Minibinder design against a Naegleria GyrI-like protein

The target is a GyrI-like small molecule binding domain-containing protein from Naegleria, and the sequence used may be a single domain of it. Its site spans strands, helices and loops, mixing aromatic and aliphatic side chains with several charged ones. The binder has 65 residues and meets the site mainly through its second helix. All structures and binding outcomes described here come from computational prediction, and none has been measured.

Target sequence: MSSHTQTTTKIDIPSPTLVTLPQKFFLGIKRNHVSLVSGNFGEWIQETYRQAIEAIPQLEYKAQTSIPIAFYHRFGSHEDVDLENAIFVDLNELGVSVQQVKEKLKELNHNAKNKMEINSIENGEYLTLRFVGPYDMLEQVWSKFMKSMEELQYEMAGPCWEEYWNSPTEVKSPNELITVLYQKVAPKKK

Starting binder sequence: MKMTEEEFKEEVKKKLKKLAERFDKIMEDDDDDDDKRYRRMLIIMAMSQLHIYLALYLFFERRRQ

Predicted complex (target, then binder):
Amino acid sequence: MSSHTQTTTKIDIPSPTLVTLPQKFFLGIKRNHVSLVSGNFGEWIQETYRQAIEAIPQLEYKAQTSIPIAFYHRFGSHEDVDLENAIFVDLNELGVSVQQVKEKLKELNHNAKNKMEINSIENGEYLTLRFVGPYDMLEQVWSKFMKSMEELQYEMAGPCWEEYWNSPTEVKSPNELITVLYQKVAPKKK
Amino acid sequence: MKMTEEEFKEEVKKKLKKLAERFDKIMEDDDDDDDKRYRRMLIIMAMSQLHIYLALYLFFERRRQ
């Protein structure tokens, strides 16, 4: 077979919508100058999500609310990308301050392979798109996302990221995967 | 799922190679407009998504055991 199963199932790609998000905090691990074709990037992803998930009980945050996030910070080339693997955290739910988390991270990072930081996305306007379907369609989904951004007269004005709301092991088919896309935007200037 | 971890990694590696070739072809194009910029970004994202799929699958499969 030349492609994935050749199913007749049509998967809808919705239009992105404009939303206002509050400031949201996340625990993240950055890696700069990543090569996506060589090196150990796949191993790094597994290790960083393992680090993040294993840190959650030590920060007394519930693991079941941890959604894996991938930030794209800079697009150089397929051998030169700046990325960040992260999880959002609700500091109010944890009952802690940012400073308390920073202090705990100093302890956790002392012997860690990768250094974890707490950061946030800004309060502001974002385009978002909730897609249900396989990851191999995400190129098409982002293409529609970016075309819609242009049609709406918005431009990229900050980070973009992907949220993976369920895992490949939780679904009976890749068609059930849920990925939410975000891009910080601002109106285009004339 | 009967595919071994090694077979899965090899399949991902083959797809990454094809995406990298697509990126290189775009970079040979003399046009440097917003469409080319978005096409480059889309390929980079697609490559990252392959790595993420493999990593999430392997990571959570092991935790289910």

Step 1 puts isoleucine in place of binder Met41 and leucine in place of Tyr53, and scores below the starting design. Position 41 keeps target Phe75 but trades target Met156 for Met146. Leu53 still touches target Tyr135 and Pro168 but no longer reaches Leu177. Shorter side chains may cover these surfaces less well, though neither substitution is tested alone.

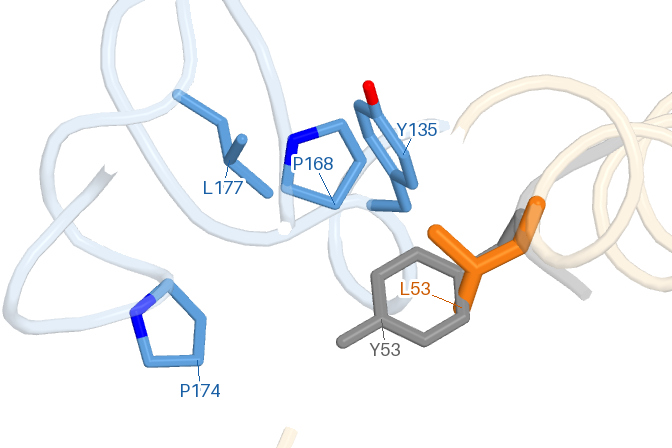
Leucine in place of binder Tyr53 near target Tyr135, Pro168 and Leu177, with the old side chain gray, the new one orange and target residues blue. In every panel, a dashed line is a polar contact in that particular model; the text counts only contacts that most of the models share.

Step 2, isoleucine in place of binder Met45 and leucine in place of Met47, comes out far behind in the prediction. Met45 normally lies against target Tyr72, Phe75, Trp142 and Met146, and Met47 against target Leu36, Val37 and His78. The variant cannot be placed reliably, so its contacts are unknown. Flexible methionines may fit here better than branched side chains.

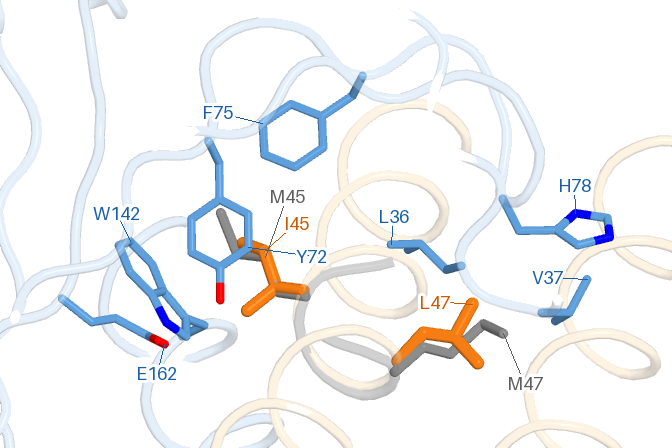
Isoleucine in place of binder Met45 and leucine in place of Met47, with target Leu36, Tyr72, Phe75, His78 and Trp142.

Step 3 uses glutamate in place of both Asp34 and Arg62 of the binder, and predicted affinity is higher. Position 34 remains near the like charge of target Glu150. Arg62 has no consistent partner, whereas Glu62 forms a salt bridge with target Arg50, which makes this charge reversal the likelier source of the gain. The variant becomes the working design.

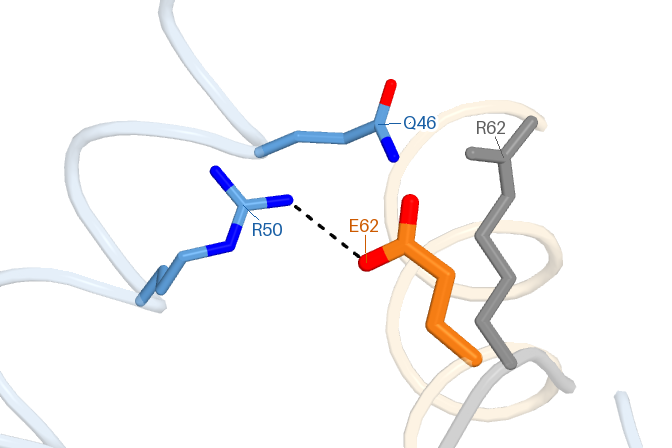
Glutamate in place of binder Arg62, beside target Gln46 and Arg50.

In step 4, valine in place of binder Met45 and isoleucine in place of Gln49 score far below the working design. No dependable binding pose emerges. Valine has less reach toward the target aromatics around Met45, and isoleucine cannot reproduce the hydrogen bond from Gln49 to target Glu162. Either could be responsible.

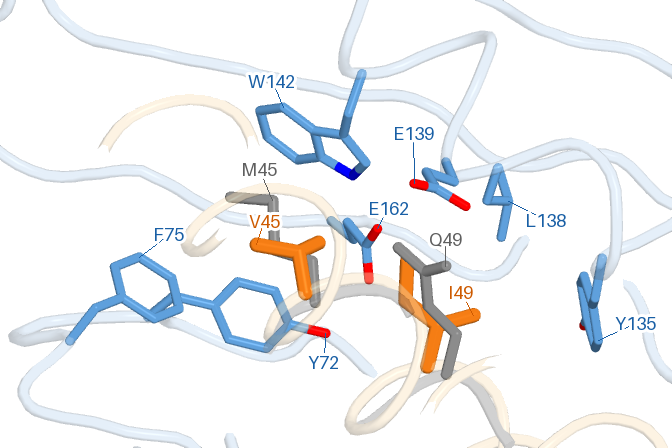
Valine in place of binder Met45 and isoleucine in place of Gln49, with target Tyr72, Phe75, Trp142 and Glu162.

Step 5 introduces phenylalanine in place of binder Glu11 and tryptophan in place of Leu56, and is predicted to be very harmful. Neither residue at position 11 holds a lasting target contact. Trp56 keeps target Pro68 and Tyr164 but loses Tyr49 and Pro168, and neighbouring binder Tyr57 also leaves Pro168. The large ring may be too bulky for this spot.

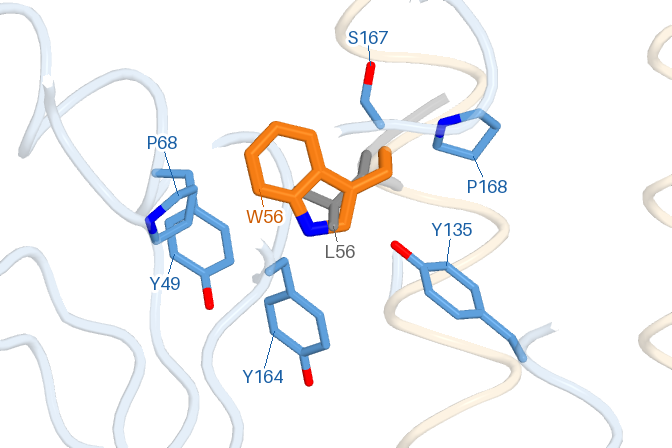
Tryptophan in place of binder Leu56, among target Tyr49, Pro68, Tyr164 and Pro168.

Step 6, with lysine in place of binder Tyr38 and glutamate in place of Tyr53, is predicted to be harmless but no improvement, so it is not kept. Lys38 retains target Met146 while losing Met149 and the hydrogen bond to Glu150, and Glu53 touches only target Tyr135. Binder Glu34 no longer sits near target Glu150, and binder Asp24 gains a hydrogen bond to target His78, which may offset the losses. Evidently the prediction can do without these tyrosines.

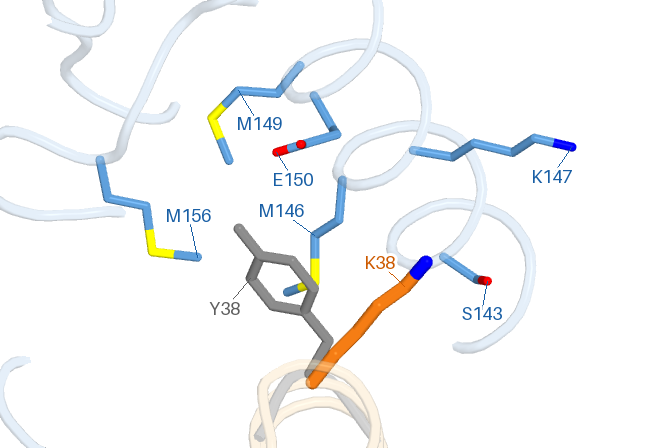
Lysine in place of binder Tyr38, near target Met146, Met149 and Glu150.

For step 7, lysine in place of binder Ile52 and tyrosine in place of Leu58, predicted affinity is much lower. Ile52 rests on target Tyr164; Lys52 hydrogen bonds to that residue and also touches target Ile45 and Tyr135. Position 58 shifts from target Gln46 to Arg50, while binder Leu56, Tyr57 and Phe59 lose packing. Burying a charge among largely nonpolar groups probably costs more than the new contacts return.

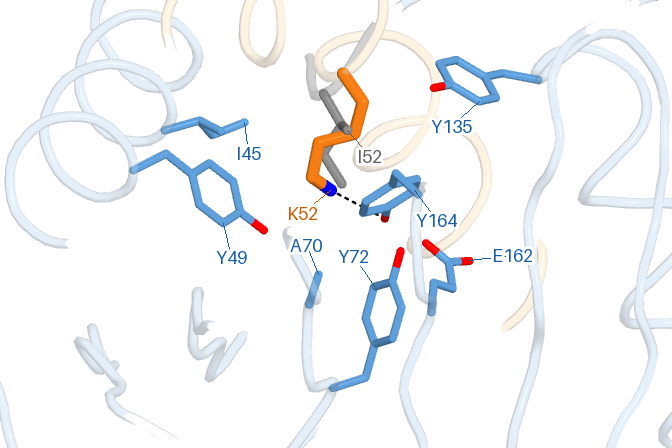
Lysine in place of binder Ile52, with target Ile45, Tyr135 and Tyr164.

Step 8 has histidine in place of binder Ala46 and serine in place of Glu61, and comes out behind in the prediction. Ala46 lies against target Glu139; His46 adds a hydrogen bond to it and reaches target Asp136. Position 61 only grazes target Thr169 either way. These contacts do not explain the decline.

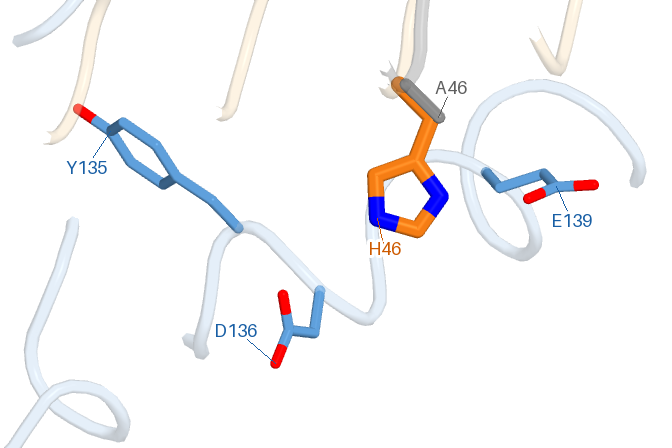
Histidine in place of binder Ala46, next to target Asp136 and Glu139.

Step 9, valine in place of binder Ser48 and serine in place of Gln49, scores above the working design. Ser48 touches only target Tyr72, whereas Val48 also meets target Leu36 and Leu83, a nonpolar setting suited to its methyl groups. Ser49 gives up packing on target Leu138 and Glu162 but preserves the hydrogen bond to Glu162. Farther away, binder Met1 settles on the target, making backbone hydrogen bonds with Pro168 and Val171. The credit cannot be divided, and both substitutions join the working design.

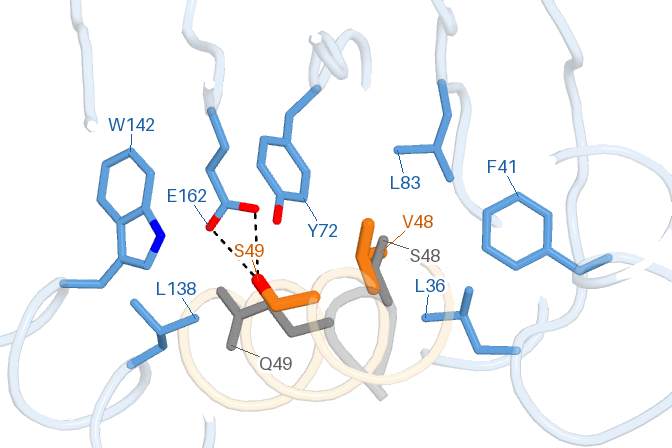
Valine in place of binder Ser48 and serine in place of Gln49, with target Leu36, Tyr72, Leu83 and Glu162.

In step 10, isoleucine in place of binder Met45 and threonine in place of Ala46 are predicted to be harmful. Ile45 still meets target Tyr72, Phe75 and Trp142, but the hydrogen bond from its backbone to Tyr72 is gone, and binder Met41 loses target Met156. Thr46, like alanine, makes only glancing contact. Both new residues branch close to the backbone, which may strain the helix.

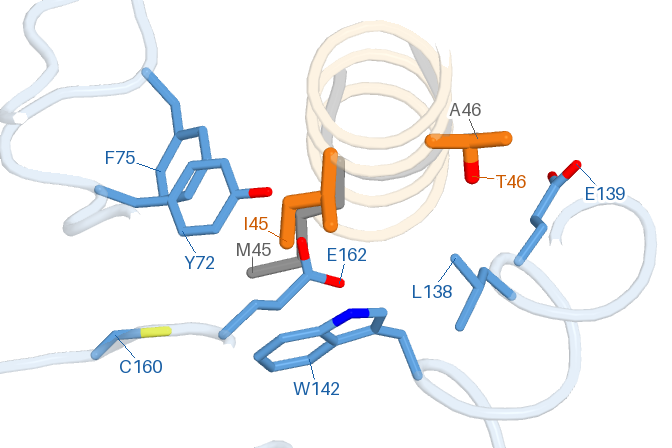
Isoleucine in place of binder Met45 and threonine in place of Ala46, near target Tyr72, Phe75, Glu139 and Trp142.

Step 11 places glutamine in place of binder His51 and aspartate in place of Phe60, and scores about level with the working design. Gln51 preserves the hydrogen bond to the backbone of target Leu36 and the packing on target Phe41. Phe60 lies against target Ser167 and Thr169; Asp60 hydrogen bonds to both but approaches the like charge of target Glu170. These effects may cancel, and the working design is unchanged.

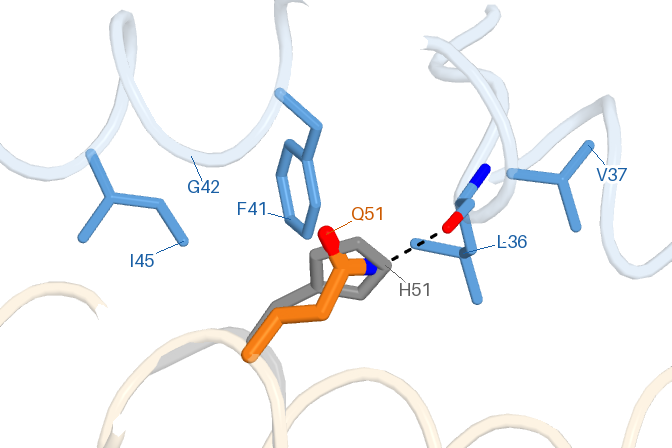
Glutamine in place of binder His51, beside target Leu36 and Phe41.

With isoleucine in place of binder Met45 and leucine in place of Phe59, step 12 has lower predicted affinity. The backbone hydrogen bond from position 45 to target Tyr72 again disappears. Position 59 keeps target Arg50 but exchanges target Ile53 for Gln46, and binder Met1 lets go of target Pro168 and Val171. Together these changes suggest a less favorable seating of the binder.

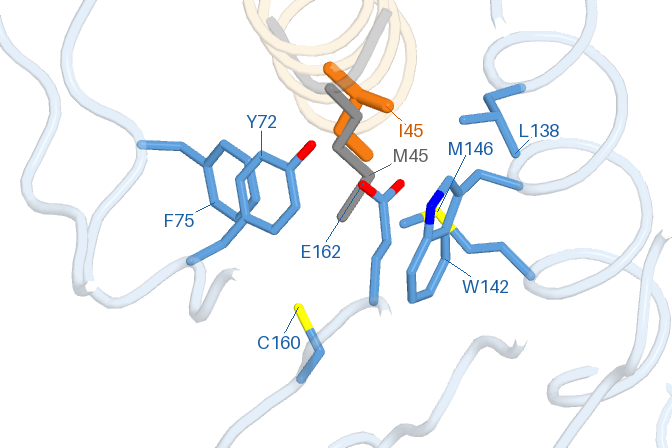
Isoleucine in place of binder Met45, among target Tyr72, Phe75 and Trp142.

Step 13 pairs isoleucine in place of binder Met45 with threonine in place of Ile52, and scores below the working design. The smaller, more polar Thr52 keeps target Tyr164 but loses target Ile45. The hydrogen bond to target Tyr72 and the binder Met1 contacts with target Pro168 and Val171 are again lost. Every variant replacing binder Met45 falls behind, which implicates that position, although it never changes alone.

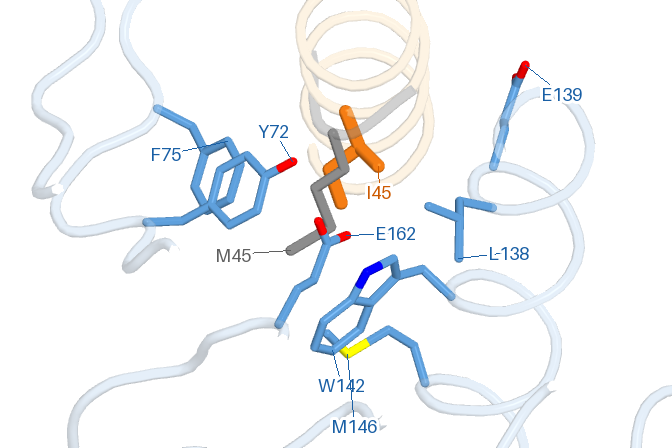
Isoleucine in place of binder Met45, with target Tyr72, Phe75, Trp142 and Met146.

Step 14, glutamine in place of binder Met1 and alanine in place of His51, comes out behind in the prediction. Met1 lies along target Pro168, Ser173 and Pro174, while Gln1 finds no stable contact. Ala51 still touches target Phe41 but cannot hydrogen bond to the backbone of target Leu36. Since glutamine keeps that bond and is tolerated at position 51, its loss may contribute.

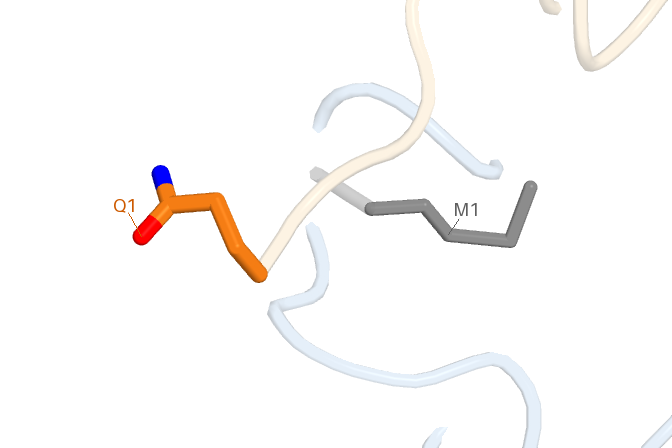
Glutamine in place of binder Met1, with the old binder laid onto the new pose and no target residue close enough to draw.

In step 15, lysine in place of binder Met1 and leucine in place of Phe8 are predicted to be harmful. Lys1 makes none of the methionine's contacts, and Leu8 loses the packing of Phe8 on target Tyr135 and Pro168. Binder Glu11 also loses its hydrogen bond to target Tyr135. The two original hydrophobic side chains may help hold this end of the binder down.

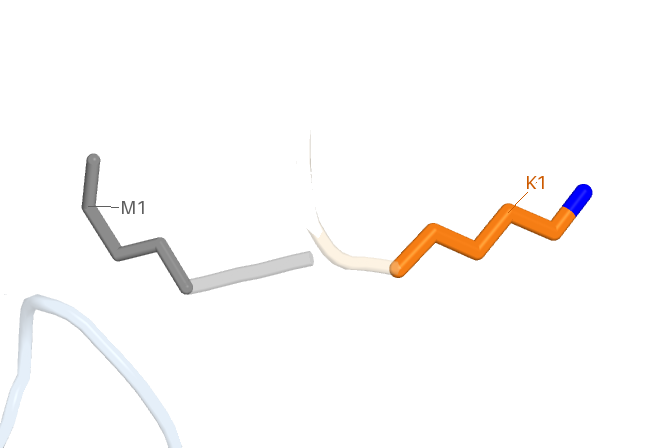
Lysine in place of binder Met1, with the old binder laid onto the new pose and no target residue near enough to show.

The best design overall is the one from step 9, carrying Glu34, Val48, Ser49 and Glu62. It scores far above the starting design, and its interface is predicted with confidence.

Final binder sequence: MKMTEEEFKEEVKKKLKKLAERFDKIMEDDDDDEDKRYRRMLIIMAMVSLHIYLALYLFFEERRQ

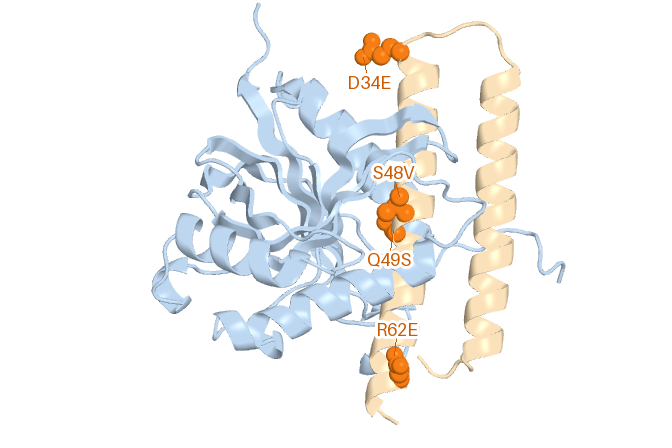
The whole final complex, with the target pale blue, the binder pale orange and side chains that differ from the start as orange spheres.

For this target, the predictions favor a helix with a closely fitted nonpolar face. On the binder, that means methionine at 45 against target Tyr72, Phe75 and Trp142, valine at 48 toward target Leu36 and Leu83, and isoleucine at 52 and leucine at 56 around target Tyr164. They also favor hydrogen-bonding side chains at 49 for target Glu162 and at 51 for the target Leu36 backbone, an acid at 62 facing target Arg50, and retaining binder Met1 and Phe8 near target Pro168. Binder positions 38, 53 and 60 can accept charged residues in the combinations tried. The predictions disfavor branched residues at 45, charged or polar ones at 52, tryptophan at 56 and enlargement of 46, with the caution that each of these is inferred from paired substitutions.